User: The target is Immunity protein 63 of a polymorphic toxin system, from Kribbella.

Target sequence: MRAAAVVETVGRIVEARWPTTEAERVGLFAEVGFLDVSGGDRHFTALGGKGQWSTYDDQFLGFSLFLFEGEARPRYDELRRLLIERFGAPLEEWGPAELPAIAWNVRDLVMSMYCHSDQANCVQLALEHAERSAASERRAGAGR

Starting binder: MIDLLLNINGELVPVMVNTGYPGIAVLIRIDDDGSVRAIPLPSEEVEPEPNTIPVYIERGETPEEVAERFREAFADEDFEVLFATRR

Modelled complex:
């Protein structure tokens, strides 16, 4: 799988209407070529990697992908460059200065990326609905 | 939201845990063909099932606290938490 192909797929996803219902989620995933999307669990296969999707208040929230197993660092560098080229400057970076986690606001979504260069040796790429994510985090904070 | 990547018997299993609910569980089920599934749901909805290990997580726990819950539940297994991150 090439980093450019990942960015092209992300572009198609961010331009689509973000799903709310399970049927809409299955539709989007199928349209962009994700596999095993309608099973009884919350796992799927995409872009040469594994993924998992989530909900908040019975509405689709978003997904994470775990990509480029065994080649995280060079693929993260390539993805960072291509994502900045396509979506502009990140909203936020954190963690190690050499390999920061990165977030973008893209329309009504938050996109985030991590380089797990240790034992996992993969790139984590996630997209989720910004407002639903914020609501979920407020509820989590309220319980502490 | 906390994302984890687990290694269970050599299989990489991604998990998303929504810590916005009071009392959250993740059910780890190992199917007859050896495949592994991780299903997050509210703790009060958990029912006893064969070949399924529930991992209970409290609202608002940190990634490190969540990872430790999994390690405790699988202490005697071929199991590892490769990472846990909060978005």
């Amino acid at each position: 799988m090439r980093a450019a192909a990942v960015v092209e797929t992300v572009g198609r996803i961010v331009e689509a209407r973000w799903p709310t219902t399970e049927a809409e989620r299955v539709g989007l995933f199928a349209e962009v070529g994700f596999l095993d999307v309608s099973g009884g669990d919350r796992h799927f296969t995409a872009l040469g990697g594994k993924g998992q999707w989530s909900t908040y208040d019975d509405q689709f929230l978003g997904f994470s992908l775990f990509l480029f197993e065994g080649e995280a660092r060079p693929r993260y560098d390539e993805l960072r460059r291509l994502l900045i080229e396509r979506f502009g400057a990140p909203l936020e970076e954190w963690g190690p200065a050499e390999l920061p986690a990165i977030a973008w606001n893209v329309r009504d979504l938050v996109m985030s990326m991590y380089c797990h260069s240790d034992q996992a040796n993969c790139v984590q790429l996630a997209l989720e609905h910004a407002e639903r994510s914020a609501a979920s985090e407020r509820r989590a904070g309220a319980g502490r | 939201m906390i994302d984890l990547l687990l290694n269970i018997n050599g299989e990489l299993v991604p998990v998303m845990v929504n810590t916005g609910y009071p009392g959250i569980a993740v059910l780890i089920r190992i199917d007859d063909d050896g495949s592994v599934r991780a299903i997050p749901l509210p703790s009060e909805e958990v029912e006893p099932e064969p070949n399924t290990i529930p991992v209970y997580i409290e609202r608002g726990e940190t990634p490190e606290e969540v990872a430790e819950r999994f390690r405790e539940a699988f202490a005697d297994e071929d199991f590892e938490v490769l990472f846990a991150t909060r978005r």

Advisor: All structures and changes in binding described here are predicted, not measured.

User: What happens if we change the binder's proline 63 to alanine and phenylalanine 83 to alanine?

Advisor: That gives a large predicted gain and becomes the running best. Phe83, on the binder's last strand, lay against the target's Phe66, His116 and Ala120; alanine keeps only His116. Helical position 63 makes no lasting contact either way. The ring may have crowded the site, or alanine may suit the helix better than proline.

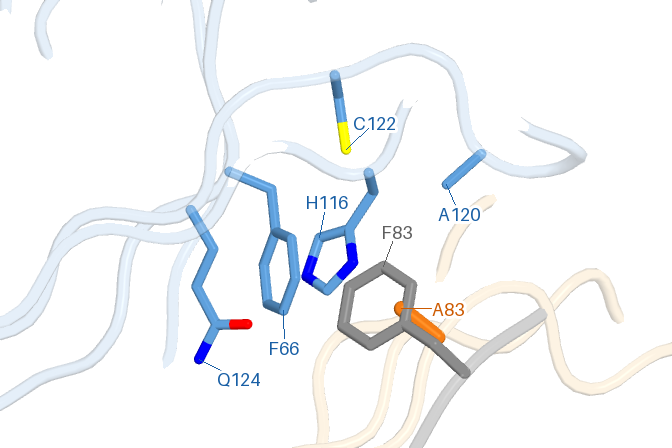
Phenylalanine 83 to alanine near the target's Phe66, His116 and Ala120, with the old side chain gray, the new orange and target residues blue. The close-ups each come from a single predicted structure, whose polar contacts are dashed; the text counts only contacts that most of the models share.

User: From there, leucine 5 to tryptophan, valine 81 to serine and arginine 87 to asparagine?

Advisor: The design is far less likely to bind, by the model, with no reliable placement. In the running best, Leu5 rests on the target's Phe66, Val81 grazes Gln119, and Arg87 forms a salt bridge with Glu128. Tryptophan may be too bulky, but the edits cannot be separated.

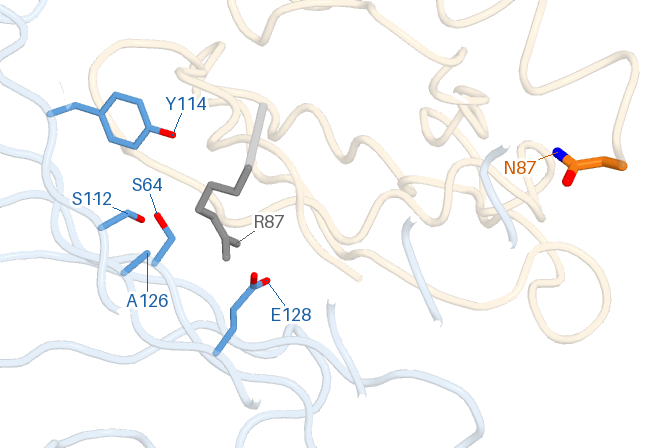
Arginine 87 to asparagine, overlaid on the earlier pose near the target's Tyr114 and Glu128.

User: And aspartate 3 to alanine, leucine 5 to tryptophan and leucine 82 to tyrosine?

Advisor: A large predicted loss follows, and the pose is uncertain. Alanine cannot make Asp3's hydrogen bond to the target's Gln124. The rings may also overfill the leucines' places against the target's Phe66, Gln119 and Ala120.

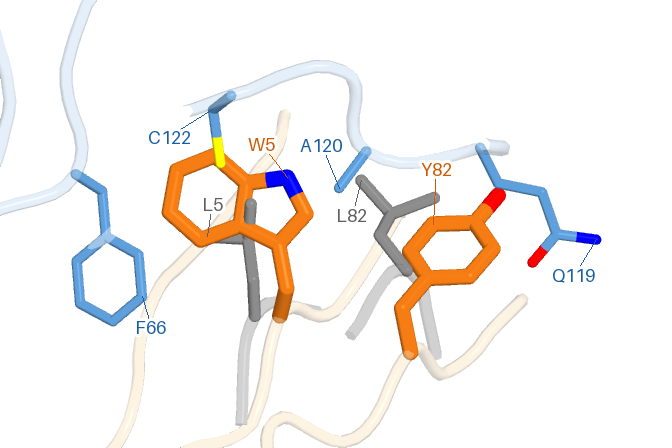
Leucine 5 to tryptophan and leucine 82 to tyrosine near the target's Phe66, Gln119 and Ala120.

User: What about arginine 37 to asparagine, proline 40 to leucine and threonine 85 to phenylalanine?

Advisor: These are computed to be strongly unfavorable. Position 37 remains peripheral, and position 40 leaves the target's Asp41 and Arg42. Phe85 lies against the target's Tyr114, His116 and Gln124 but lacks threonine's hydrogen bond to Gln124, and the binder's Ala83 loses His116. A small polar residue may fit better here.

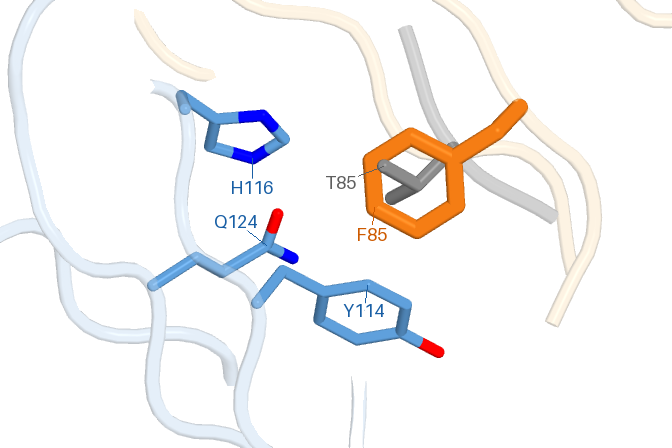
Threonine 85 to phenylalanine beside the target's Tyr114, His116 and Gln124.

User: Suppose we change tyrosine 21 to proline and leucine 82 to aspartate.

Advisor: Binding is predicted to be much less likely, and no dependable pose emerges. Tyr21, in a loop, lay against the target's Tyr56 and Arg139, which proline may not reach. Aspartate puts a charge where leucine offered nonpolar packing.

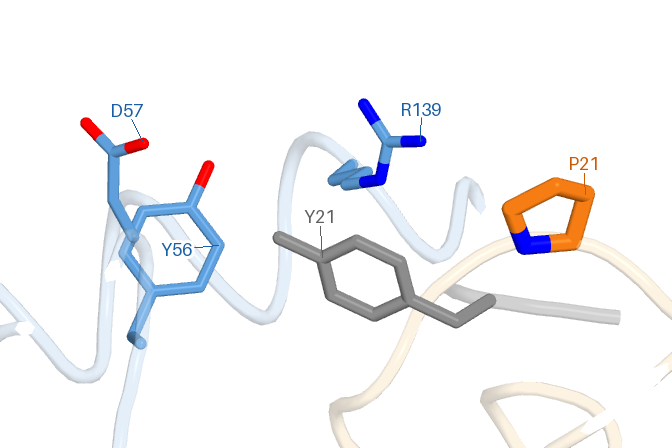
Tyrosine 21 to proline, overlaid on the earlier pose near the target's Tyr56 and Arg139.

User: How about leucine 12 to histidine, glycine 20 to alanine and proline 40 to leucine?

Advisor: This is a predicted gain, and all three carry into the running best. His12 keeps the backbone hydrogen bond to the target's Lys50 and adds a hydrogen bond to Glu69. Ala20 retains its backbone bond to the target's Arg139 and now nestles against Arg139 and Ala140, plausibly filling a small gap. Leu40 makes no lasting contact, though the binder's neighboring Ile39 and Leu41 now meet the target's His43 and Arg42.

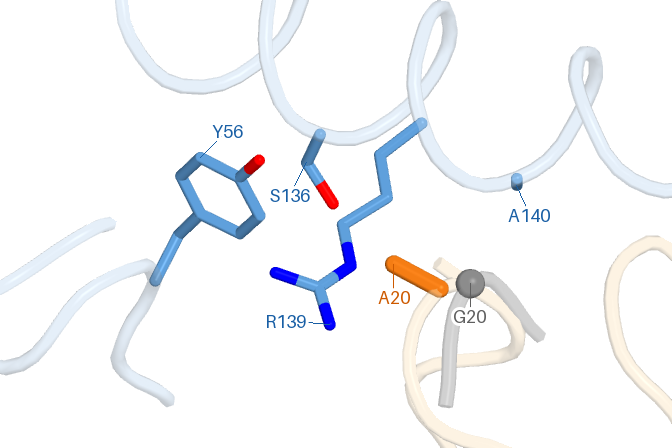
Glycine 20 to alanine beside the target's Arg139 and Ala140.

User: On that design, valine 13 to isoleucine, methionine 16 to phenylalanine and threonine 19 to aspartate?

Advisor: The model makes it less likely to bind. Positions 13 and 19 stay marginal. Phe16 keeps methionine's contacts with the target's Gln52, Trp53, Ser54 and Phe63 but loses Ser64. A flexible chain may follow this sheet surface better than a rigid ring.

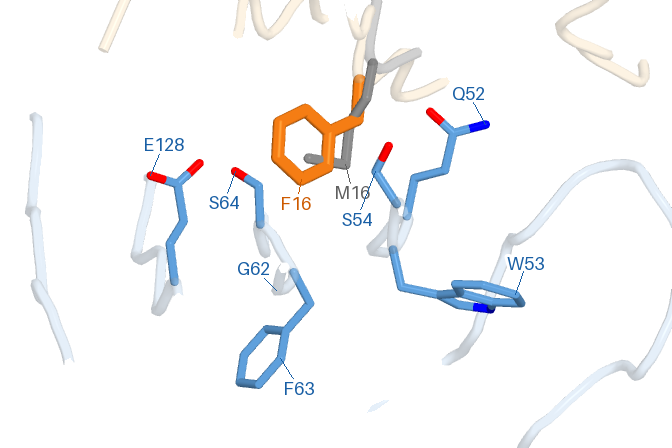
Methionine 16 to phenylalanine near the target's Gln52, Trp53, Phe63 and Ser64.

User: What of leucine 4 to arginine, leucine 5 to lysine and glutamate 80 to aspartate?

Advisor: The predicted loss is large, with no trustworthy placement. Charges replace nonpolar residues on the first strand near the target's Phe66, which could upset packing or folding. The shorter aspartate might also miss Glu80's hydrogen bond to the target's Gln119.

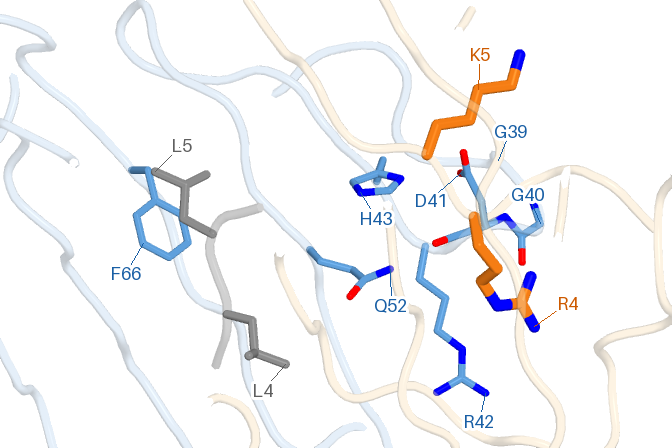
Leucine 4 to arginine and leucine 5 to lysine, overlaid on the earlier pose near the target's His43 and Phe66.

User: And tyrosine 21 to tryptophan, glycine 60 to valine and glutamate 80 to serine?

Advisor: They are computed to be unfavorable. Trp21 loses tyrosine's packing against the target's Tyr56 and Arg139 and its hydrogen bond to the Asp57 backbone, suggesting that ring shape and the hydroxyl matter. Ser80 gives up the bond to the target's Gln119, while Val60 only brushes Arg144.

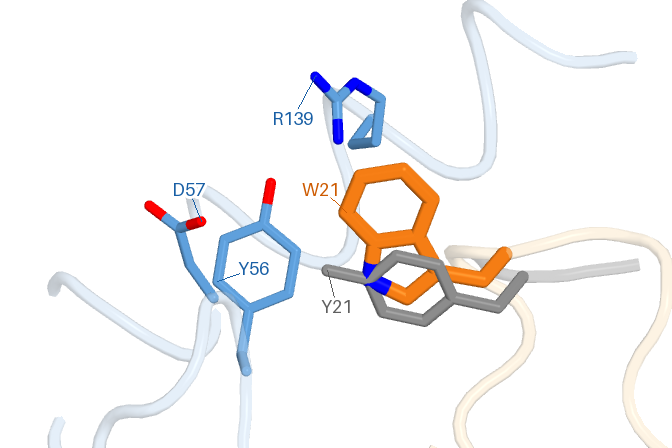
Tyrosine 21 to tryptophan near the target's Tyr56, Asp57 and Arg139.

User: What comes of leucine 4 to alanine, leucine 41 to methionine and leucine 82 to tyrosine?

Advisor: A large predicted loss. Met41 lets go of the target's Asp41 and Arg42, but Tyr82 still meets Gln119 and Ala120, and position 4 still grazes Phe66. The contacts hardly explain so large a drop.

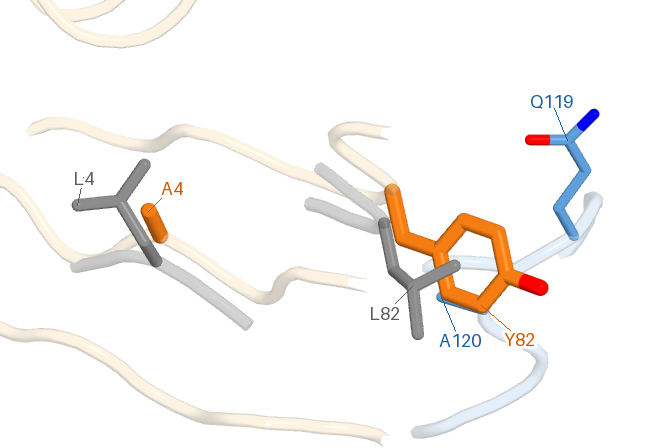
Leucine 82 to tyrosine and leucine 4 to alanine, with the target's Gln119 and Ala120.

User: How do proline 14 to alanine and leucine 82 to valine fare?

Advisor: By the model, binding is far less likely, and the placement is unreliable. Pro14, on the second strand, sits among the target's His43, Lys50, Gly51 and Phe66, with a backbone hydrogen bond to His43. Both replacements are smaller and may leave gaps.

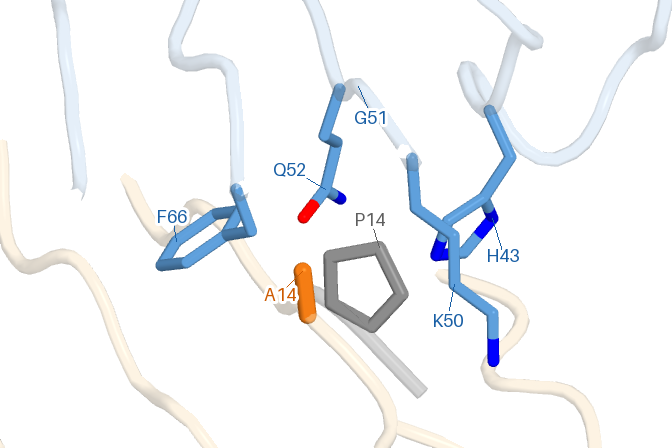
Proline 14 to alanine among the target's His43, Lys50, Gly51 and Phe66.

User: What about aspartate 3 to glutamate, proline 14 to threonine and leucine 82 to isoleucine?

Advisor: These are computed to be highly unfavorable, leaving the pose in doubt. Glutamate may be too long for Asp3's hydrogen bonds to the target's Ser64 and Gln124. Threonine lacks proline's ring, and isoleucine branches closer to the backbone than leucine, so shape may matter at either site.

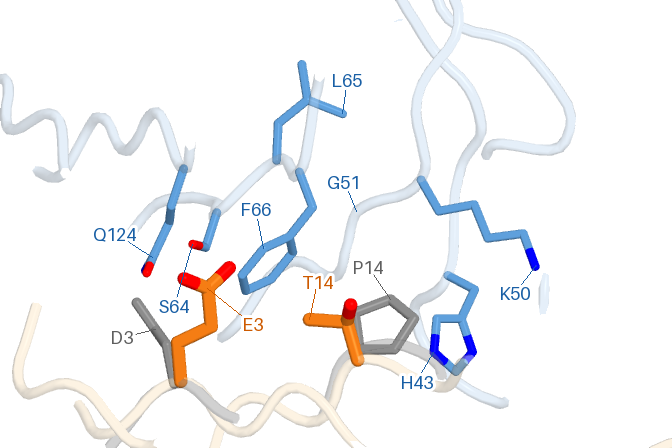
Proline 14 to threonine and aspartate 3 to glutamate, overlaid on the earlier pose near the target's His43, Ser64 and Gln124.

User: And leucine 82 to aspartate, alanine 83 to leucine and threonine 85 to glutamate?

Advisor: They bring a large predicted loss, and the binder shifts position. Asp82 meets the target's His116 and hydrogen-bonds to the Ala120 backbone, while Leu83 only skims His116. Glu85 trades the target's Tyr114 and Gln124 for a backbone bond to Trp94. The added charge and bulk may unseat this strand.

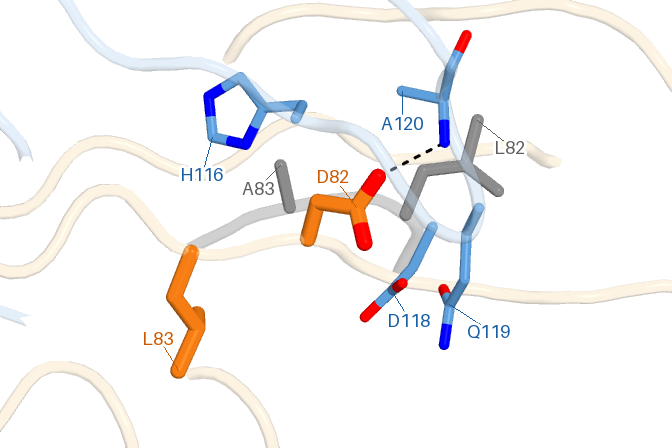
Leucine 82 to aspartate and alanine 83 to leucine near the target's His116, Gln119 and Ala120.

User: Suppose we change leucine 4 to histidine, valine 15 to serine and alanine 83 to tyrosine.

Advisor: The model finds binding much less likely and cannot place the binder reliably. Leu4 and Val15 had little target contact, so polar replacements might disturb the binder's own fold. Tyrosine returns bulk to the spot beside the target's His116.

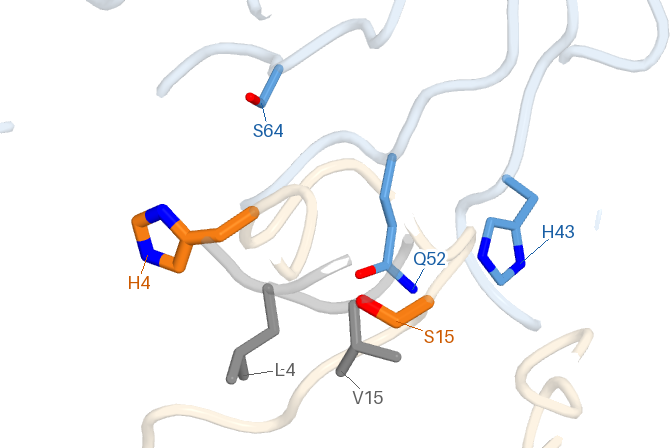
Leucine 4 to histidine and valine 15 to serine, overlaid on the earlier pose near the target's His43, Gln52 and Ser64.

User: How about proline 14 to glycine, valine 15 to leucine and arginine 86 to lysine?

Advisor: The result is a large predicted loss with an uncertain pose. Glycine removes the ring that filled the space by the target's His43 and Phe66. Val15 merely brushed the target's Gln52, and lysine could in principle keep Arg86's salt bridge to Glu137, so position 14 is the likeliest suspect.

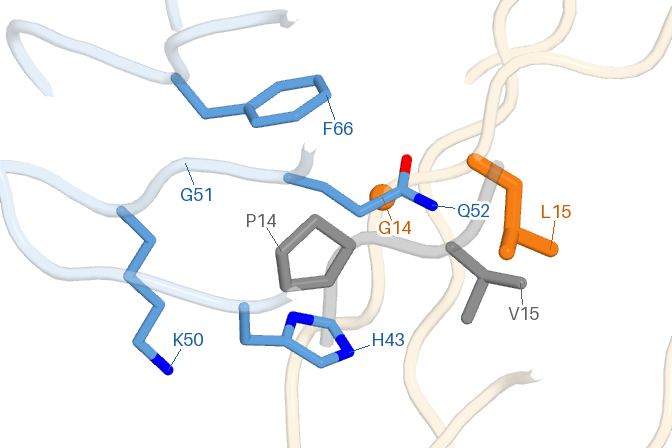
Proline 14 to glycine and valine 15 to leucine near the target's His43, Gln52 and Phe66.

User: And proline 22 to glutamate, alanine 75 to glutamate and arginine 87 to valine?

Advisor: These are computed to be favorable and join the running best. Loop positions 22 and 75 make no lasting target contact, before or after. Val87 keeps the target's Tyr114 but loses Ala126 and the salt bridge to Glu128. Elsewhere, the binder's Glu11 pairs with the target's Lys50, and its Asn18 bonds to the backbone of the target's Thr55. The edited residues' own contacts don't explain the gain.

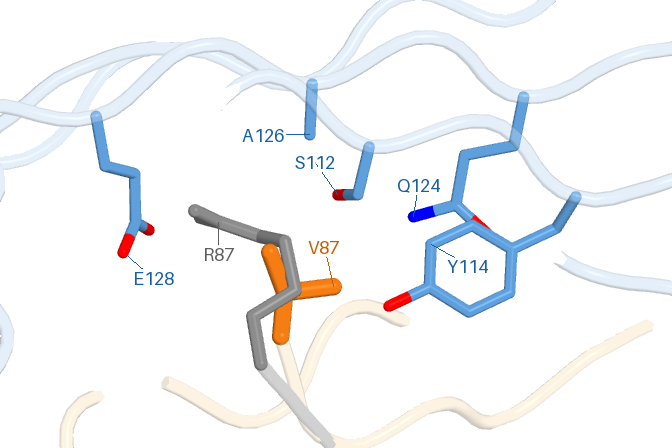
Arginine 87 to valine near the target's Tyr114, Ala126 and Glu128.

User: Which design is best overall?

Advisor: That one, with a large predicted gain over the start and a confidently modelled interface: MIDLLLNINGEHVPVMVNTAYEGIAVLIRIDDDGSVRAILLPSEEVEPEPNTIPVYIERGETAEEVAERFREAFEDEDFEVLAATRV

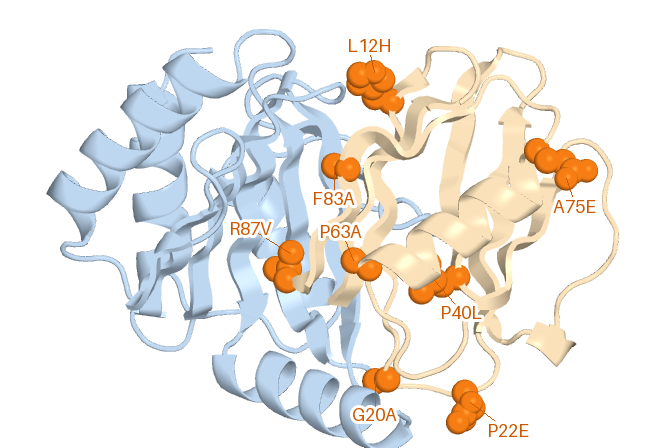
The final complex, target pale blue and binder pale orange, with side chains that differ from the start as orange spheres.

User: What does this target want from a binder?

Advisor: The edits came in groups, so single-position lessons are inferences. The predictions favor close-fitting nonpolar side chains: Leu5 and Pro14 against the target's Phe66, Met16 across Gln52, Trp53 and Phe63, and Leu82 against Gln119 and Ala120. They favor small residues at binder positions 20 and 83, where alanines meet the target's Arg139 and His116.

Polar contacts complete the modelled interface. The binder's Asp3 and Thr85 hydrogen-bond to the target's Gln124, its Tyr21 to Asp57, and its Arg86 forms a salt bridge with Glu137. Backbone bonds from binder positions 12, 14 and 16 hold the second strand in place. A salt bridge at 87 appears dispensable.

The predictions argue against bulk at binder positions 83 and 85, a rigid ring at 16, and charge at 5 or 82. Every design replacing the binder's Leu5, Pro14 or Leu82 shows a large predicted loss, even when the substitute is chemically similar.